Nanobody design against a Paracoccaceae DDE family transposase

An aspartate, set in a strand between a pair of leucines and an arginine, lies at the heart of this site on a DDE family transposase from Paracoccaceae. The sequence may represent just one domain of the protein.

Target: MLRIDAGFHSATLLAGLEARGINYVSRLRANPALDREAAPHMKRPVEGRPAPPRMWLRELRYQAETWDRARLVILVVKEREDDLLLDRFFLVTSLTLAEMSREDILEHYRARGTAEGHMAS

Starting nanobody: QVKLEESGGGLVQAGGSLRLSCAASGRTFDIYVMGWFRQTPGKERELVAAIAEFGINIHYADSVKGRFTISRDNAKSTVYLQMNSLKPEDTAVYYCAARREFSPFKYWGPGTQVTVSS

Predicted starting complex, target first:
């Protein structure tokens, strides 16, 4: 599985990988359209949670204006210890949820950061 | 990398309104989450409102919901706090603050006093 740095998400690159059967997972740069899609999910789950920072994952179907089609985007929402605003980031992938769970997709993305240095999130 | 300066504080009667402004100077204002905090003597600084970089993800403290509105104008590198229906318990020094995604609030203004008399 290929992991891609944020900022290299041309329709040509993604479609080329997909045509070759190369699966990928990559950080997708946030934008207003993605934040509008995320907005219904920017809430703490109804049931209570332990005090330590928590994370929950949602899926979106998203098509950037420059893309040839919609793709699976994993929304990762993080609770902060020190303020009430939730943070989030986005992953785009060629995988399906039948092939790999949201949690496993995130774990594979994080393995890239361990091998090549730090990641911001 | 960013300097913040608040304005618009002052003395106002209960039930009145004030609008705070926070001007940012420096590069790339549009990558920062912005917040308004307040502090009274002897108490911890508390978050009043925060607004993410695109102005869509917003949070308010329960004590100010429905009365205060946070907004931002990225073209002017400015964040605002419109404070309506002010109460004496809103009396505090108000601070503008900025952080990057997933980071603590790092940049702080010097603060502006808001005093609400009954």
């Amino acid at each position: 599985m290929l992991r891609i740095d944020a900022g290299f998400h041309s329709a040509t690159l993604l479609a080329g990988l997909e045509a070759r059967g190369i699966n990928y997972v990559s950080r997708l740069r946030a934008n207003p359209a993605l934040d509008r899609e995320a907005a219904p999910h920017m809430k703490r789950p109804v049931e209570g949670r332990p005090a330590p920072p928590r994370m929950w994952l949602r899926e979106l179907r998203y098509q950037a204006e420059t893309w040839d089609r919609a793709r699976l985007v994993i929304l990762v929402v993080k609770e902060r210890e020190d303020d009430l605003l939730l943070d989030r980031f986005f992953l785009v992938t060629s995988l399906t949820l039948a092939e790999m769970s949201r949690e496993d997709i995130l774990e594979h993305y994080r393995a890239r950061g361990t091998a090549e240095g730090h990641m911001a999130s | 990398q960013v300097k913040l300066e608040e304005s618009g504080g002052g003395l106002v009667q209960a039930g009145g309104s004030l609008r705070l402004s926070c001007a940012a100077s420096g590069r790339t204002f549009d990558i920062y989450v912005m917040g308004w905090f307040r502090q009274t003597p002897g108490k911890e600084r508390e978050l009043v409102a925060a607004i993410a970089e695109f102005g869509i993800n917003i949070h308010y403290a329960d004590s100010v919901k429905g009365r205060f509105t946070i907004s931002r104008d990225n073209a002017k590198s400015t964040v605002y706090l419109q404070m309506n229906s002010l109460k004496p318990e809103d009396t505090a020094v108000y601070y503008c603050a900025a952080r990057r995604e997933f980071s603590p609030f790092k940049y702080w203004g010097p603060g502006t006093q808001v005093t609400v008399s009954s």

Every structure and outcome here is computed, and no binding has been measured. Numbering runs sequentially along each chain and follows no antibody scheme.

The central aspartate is the target's D87, with L85 and L86 on one side and R88 and F89 on the other. The nanobody's CDR3 meets this strand and the charged target residues R27, R80 and D83. Its CDR2 reaches from L85 to the loop and helix spanning A30 to R36. Each round alters the baseline, meaning the best design so far, and is compared with it. All changes are to the binder.

Round 1. F54H/R99Q/F102I is predicted to be severely damaging. In the baseline, CDR2's F54 rests against the target's A30, N31 and P32. In CDR3, R99 forms salt bridges with target D83 and D87, while F102 lies against K78, D87, R88, F89 and S121. The variant cannot be placed reliably on the target. Losing a positive charge along with both phenyl rings is a plausible cause, but their shares cannot be separated.

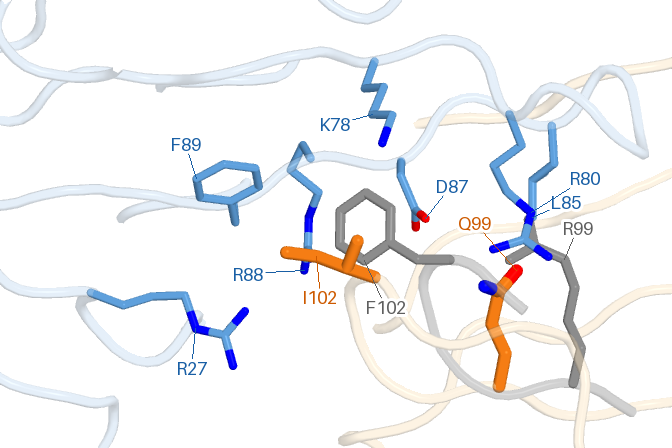
F102I and R99Q near target R80, D87, R88 and F89, with old side chains in gray, new ones in orange and target residues in blue. Throughout, dashed lines are the polar contacts of just the one model drawn; the discussion ignores those that don't recur across predictions.

Round 2. A50I/N57D, both in CDR2, is predicted to be damaging. Both positions still touch target L85, but D57 lacks the hydrogen bond that N57 makes to the target's L86 backbone. The binder's I56 also leaves P32, and its H59 leaves L85. Extra bulk or a new charge beside a nonpolar patch may unsettle the loop.

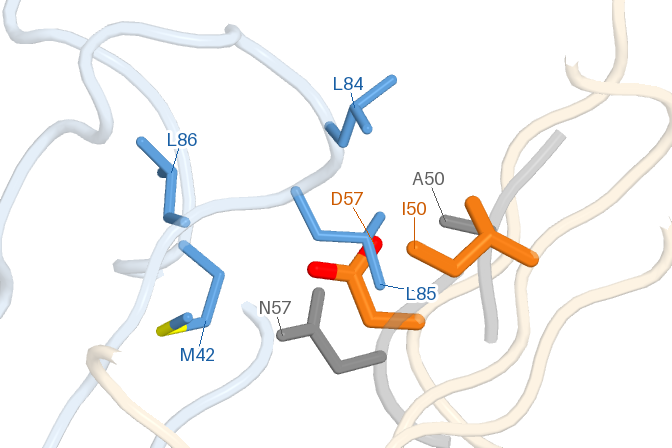
N57D and A50I beside target M42, L84, L85 and L86.

Round 3. The prediction for A52N/N57I/K106D is that it is tolerated, with no gain to carry forward. In CDR2, N52 hydrogen-bonds to target D35, where the alanine only grazed L85. I57 trades L85 and the L86 hydrogen bond for contact with D35, M42 and R88. Position 106 in CDR3 has no lasting target contact either way. The L86 bond appears dispensable, at least when other contacts replace it.

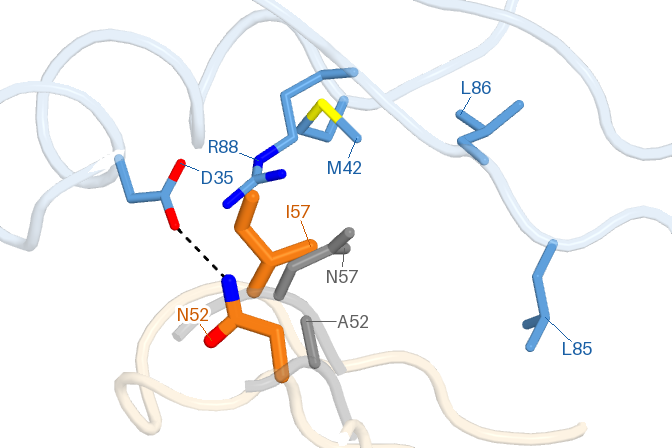
N57I and A52N with target D35, M42, L85, L86 and R88.

Round 4. F54W/F102L is predicted to be damaging. W54 keeps the phenylalanine's neighbours and adds a hydrogen bond to the target's A30 backbone. L102 retains the backbone hydrogen bond to D87 and touches F89, but loses K78, R88 and S121. The leucine's reduced coverage is the more visible cost, though the tryptophan may contribute.

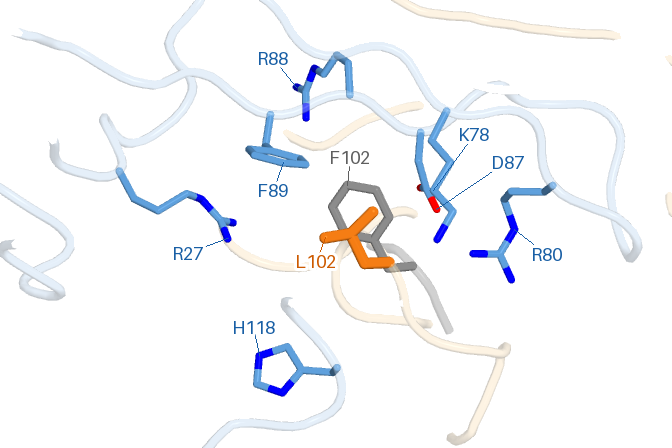
F102L among target K78, D87, R88 and F89.

Round 5. I58S/H59R, in CDR2, is predicted to be tolerated, and the baseline stands. Position 58 only brushes target L85 with either side chain. R59 keeps the histidine's contacts with L84 and L85 and adds a hydrogen bond to the M42 backbone. Meanwhile the binder's N57 releases L85 and L86, so the gain and loss may cancel.

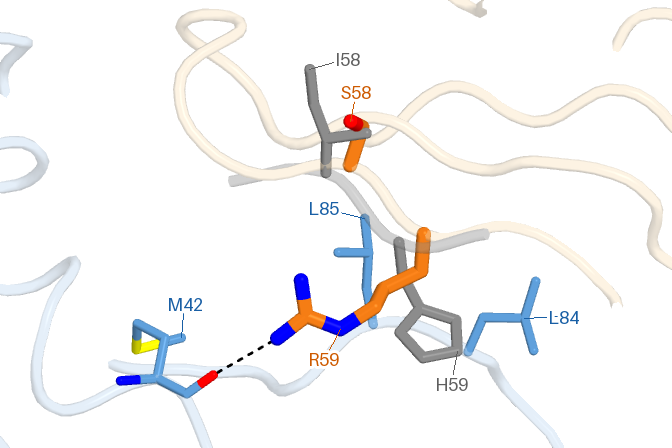
H59R and I58S beside target M42, L84 and L85.

Round 6. For A52R/F54Y, the predicted effect is severely damaging. Unlike the small alanine, R52 reaches the target's L86 backbone and forms a salt bridge with D87, but it also lies against the like-charged R88. Y54 keeps the old ring's contacts and hydrogen-bonds to the A30 backbone. The binder's N57 loses L85 and L86, and H59 loses L85. Repulsion and crowding may outweigh the new polar bonds.

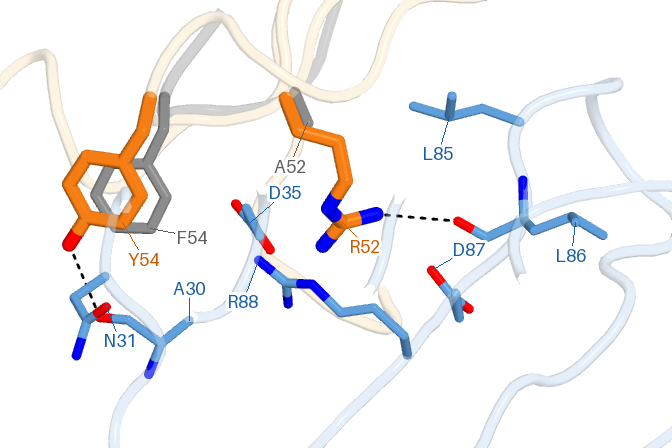
F54Y and A52R with target A30, N31, L86, D87 and R88.

Round 7. F54Y/N57Y/R99K is also predicted to be severely damaging. Y54 touches target N31 and P32 but loses A30. Y57 preserves the L85 contact and L86 hydrogen bond while extending to M42. K99 pairs with D87 but gives up D83 and R80. Arginine's broad charged group may span the target's aspartates in a way lysine cannot, although this round does not isolate that effect.

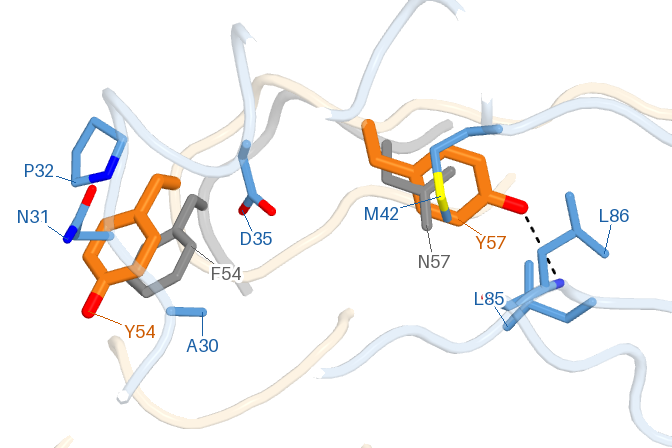
F54Y and N57Y near target A30, N31, P32, M42, L85 and L86.

Round 8. I58D/S103T/P104G is predicted to be tolerated, leaving the baseline in place. D58 remains at the fringe of target L85. In CDR3, T103 keeps the serine's hydrogen bond to R80, which uses the binder's backbone. G104 only skims R80, much as the proline skimmed R80 and D82. These side chains seem to bear little of the interface.

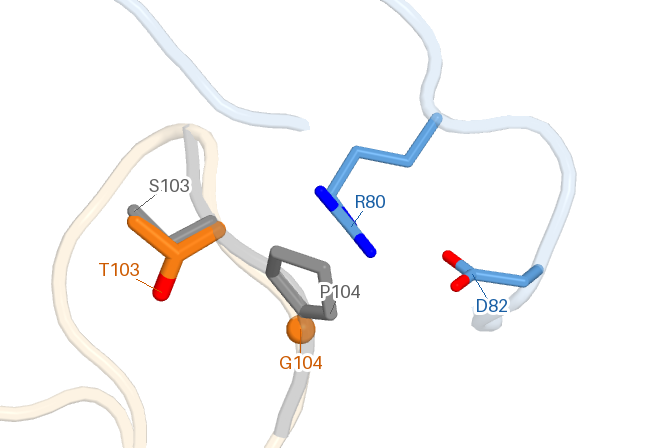
S103T and P104G beside target R80 and D82.

Round 9. F54L/R99Y is predicted to be severely damaging, and no dependable complex emerges. Leucine removes the flat ring that lay against target A30, N31 and P32. Tyrosine has no positive charge to offer D83 and D87. Either loss could be responsible.

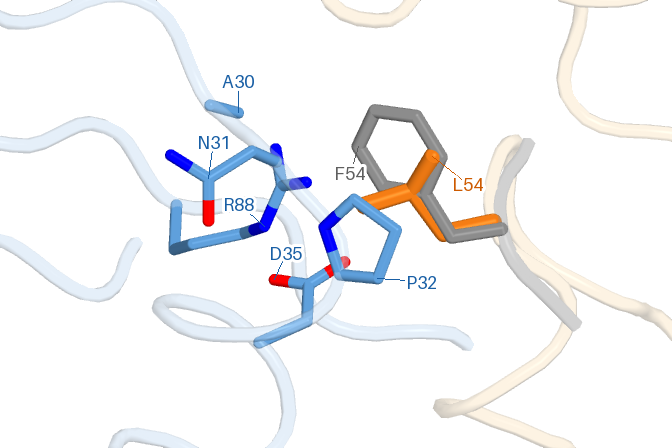
F54L near target A30, N31 and P32, with the variant laid onto the earlier design's pose.

Round 10. The CDR3 pair E101W/F102S is predicted to be damaging. E101 forms salt bridges with target R27 and R88, whereas W101 merely lies against D87 and R88. S102 makes only glancing contact with R80 and D87, losing the phenylalanine's broad footprint and backbone hydrogen bond. A large ring next door does not appear to make up for the lost charge pairing and coverage.

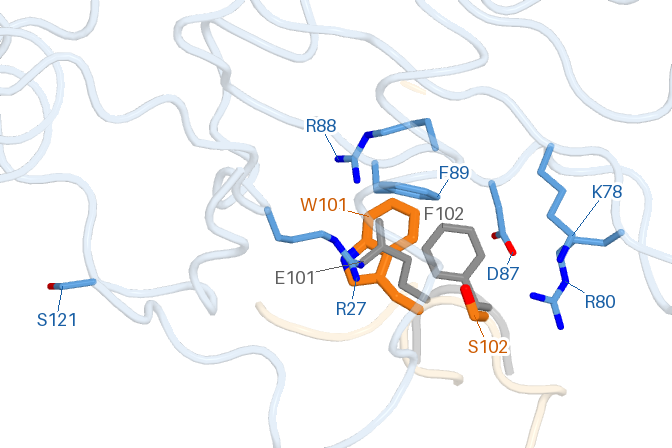
F102S and E101W among target R27, K78, D87, R88 and F89.

Round 11. V33P/F102L comes out as severely damaging in the prediction. In CDR1, P33 is as marginal to target L85 as the valine. L102 now touches only D87, without the backbone hydrogen bond, and the binder's N57 and H59 both leave L85. The leucine keeps fewer contacts than in round 4, perhaps because proline distorts the backbone that supports the binding loops.

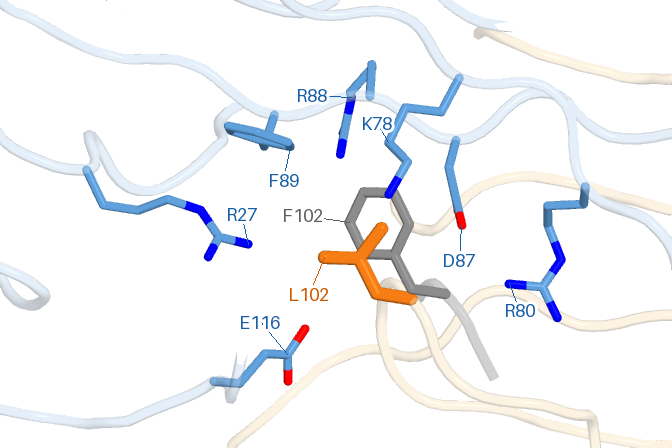
F102L with target K78, D87, R88 and F89.

Round 12. F54Y/N57Y/S103G is predicted to be severely damaging. Y54 holds the old contacts and adds a hydrogen bond to the target's A30 backbone. Y57 leaves L85 and L86 to hydrogen-bond with D35 and lie against A39, M42 and R88. G103 keeps the backbone bond to R80. These contacts do not explain so large a setback. F54Y is common to rounds 6, 7 and 12, which makes it a suspect, though it is never tested alone.

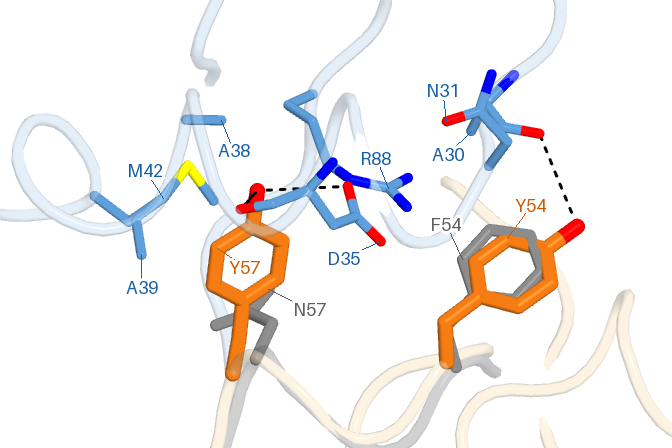
N57Y and F54Y near target A30, N31, D35, A39, M42 and R88.

Round 13. V33I/S103Q is predicted to be advantageous and becomes the baseline. The longer I33 settles against target L85, which the valine hardly reached. Q103 loses the backbone hydrogen bond to R80, while the binder's R99 eases away from R80 and F102 leaves S121. Better nonpolar contact with L85 is a reasonable explanation, but the glutamine's part is not separated from it.

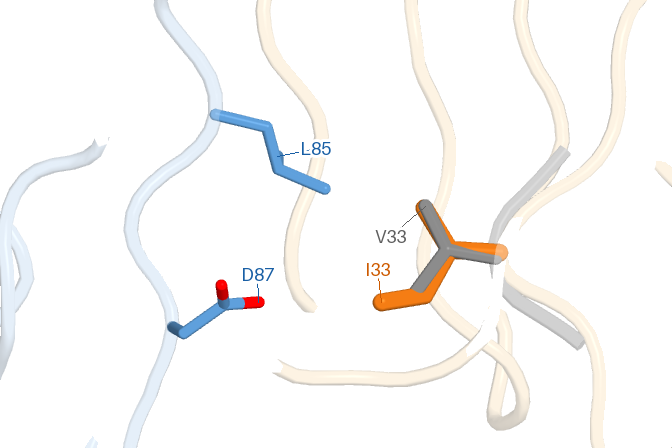
V33I beside target L85 and D87.

Round 14. I56L/R99Y/Q103L is predicted to be severely damaging, with no trustworthy placement on the target. In the baseline, CDR2's I56 lies against target P32, D35 and R36, and Q103 only grazes R80. As in round 9, tyrosine removes the charge that pairs with D83 and D87. The repetition points toward R99, without clearing either leucine.

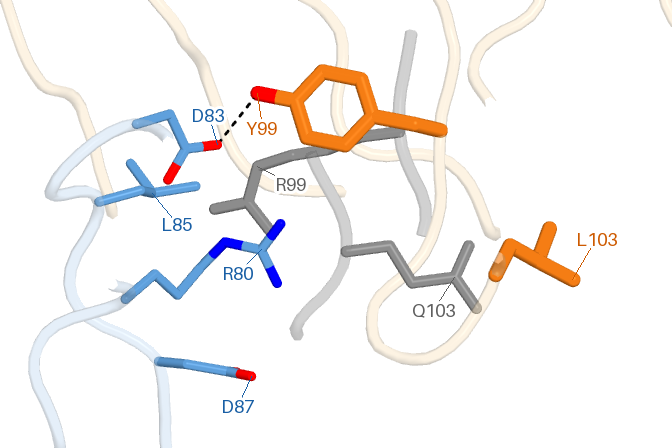
R99Y and Q103L near target R80, D83, L85 and D87.

Round 15. F102H/Q103E is likewise predicted to be severely damaging. H102 touches and hydrogen-bonds to target S121, abandoning K78, D87, R88 and F89. E103 regains the backbone bond to R80 but forms no salt bridge with it. The smaller, more polar ring seems a poor substitute for phenylalanine on this strand surface.

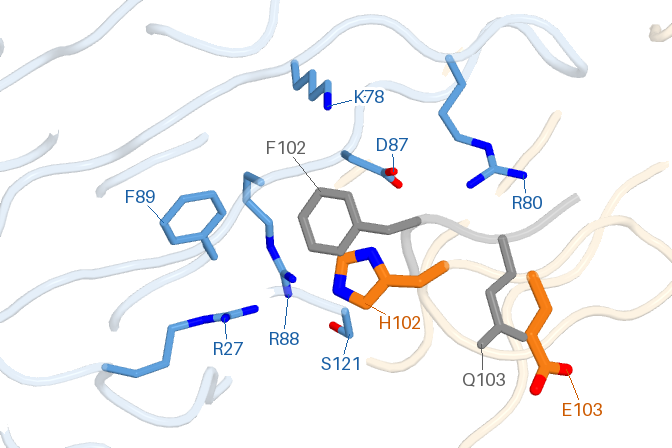
F102H and Q103E among target K78, R80, D87, F89 and S121.

Round 16. F29D/N57Y/Q103S is predicted to be advantageous, and all three changes are kept. Position 29 in CDR1 has no lasting target contact before or after. Y57 keeps the hydrogen bond to the target's L86 backbone and trades L85 for contact with M42 and L86. The restored S103 again bonds to R80. The binder's unchanged Y32 now hydrogen-bonds to the L86 backbone and lies against D87 and R88, perhaps because F29D lets CDR1 rearrange. No single change can take the credit, but rounds 7 and 12, which paired N57Y with F54Y, evidently do not rule out Y57.

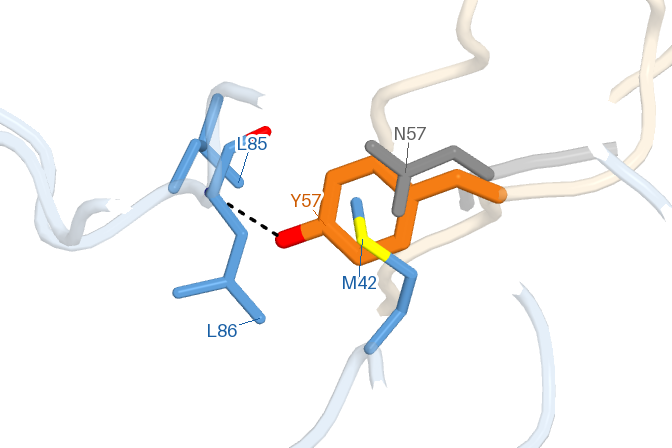
N57Y beside target M42, L85 and L86.

The round 16 design is the best overall. It differs from the start by F29D/V33I/N57Y, ranks far above it, and has a confidently predicted interface.

Final nanobody: QVKLEESGGGLVQAGGSLRLSCAASGRTDDIYIMGWFRQTPGKERELVAAIAEFGIYIHYADSVKGRFTISRDNAKSTVYLQMNSLKPEDTAVYYCAARREFSPFKYWGPGTQVTVSS

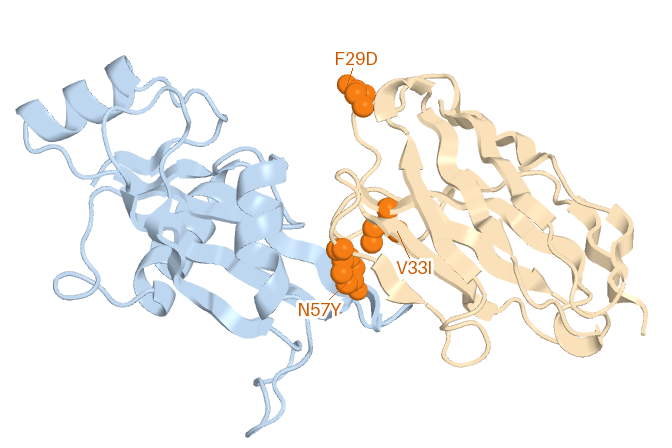
The final complex, with the target in pale blue, the binder in pale orange and side chains that differ from the start as orange spheres.

The predictions favor a binder that engages the target's L85 to F89 strand with matched charges and close nonpolar contact. In CDR3, that means arginine at 99 for target D83 and D87, glutamate at 101 for R27 and R88, and phenylalanine at 102 across K78, D87, R88 and F89. In CDR2, they favor phenylalanine at 54 against A30 to P32, with I56 beside the helix. Every variant that replaces R99, E101, F102 or F54 fares worse, although each carries other changes too.

The favored arrangement also places the binder's I33 against target L85, and its Y32 and Y57 within hydrogen-bonding reach of the L86 backbone. Binder positions 58, 103, 104 and 106 appear more permissive. The predictions argue against proline at 33, arginine at 52 beside target R88, and giving up either phenylalanine for an extra hydrogen bond.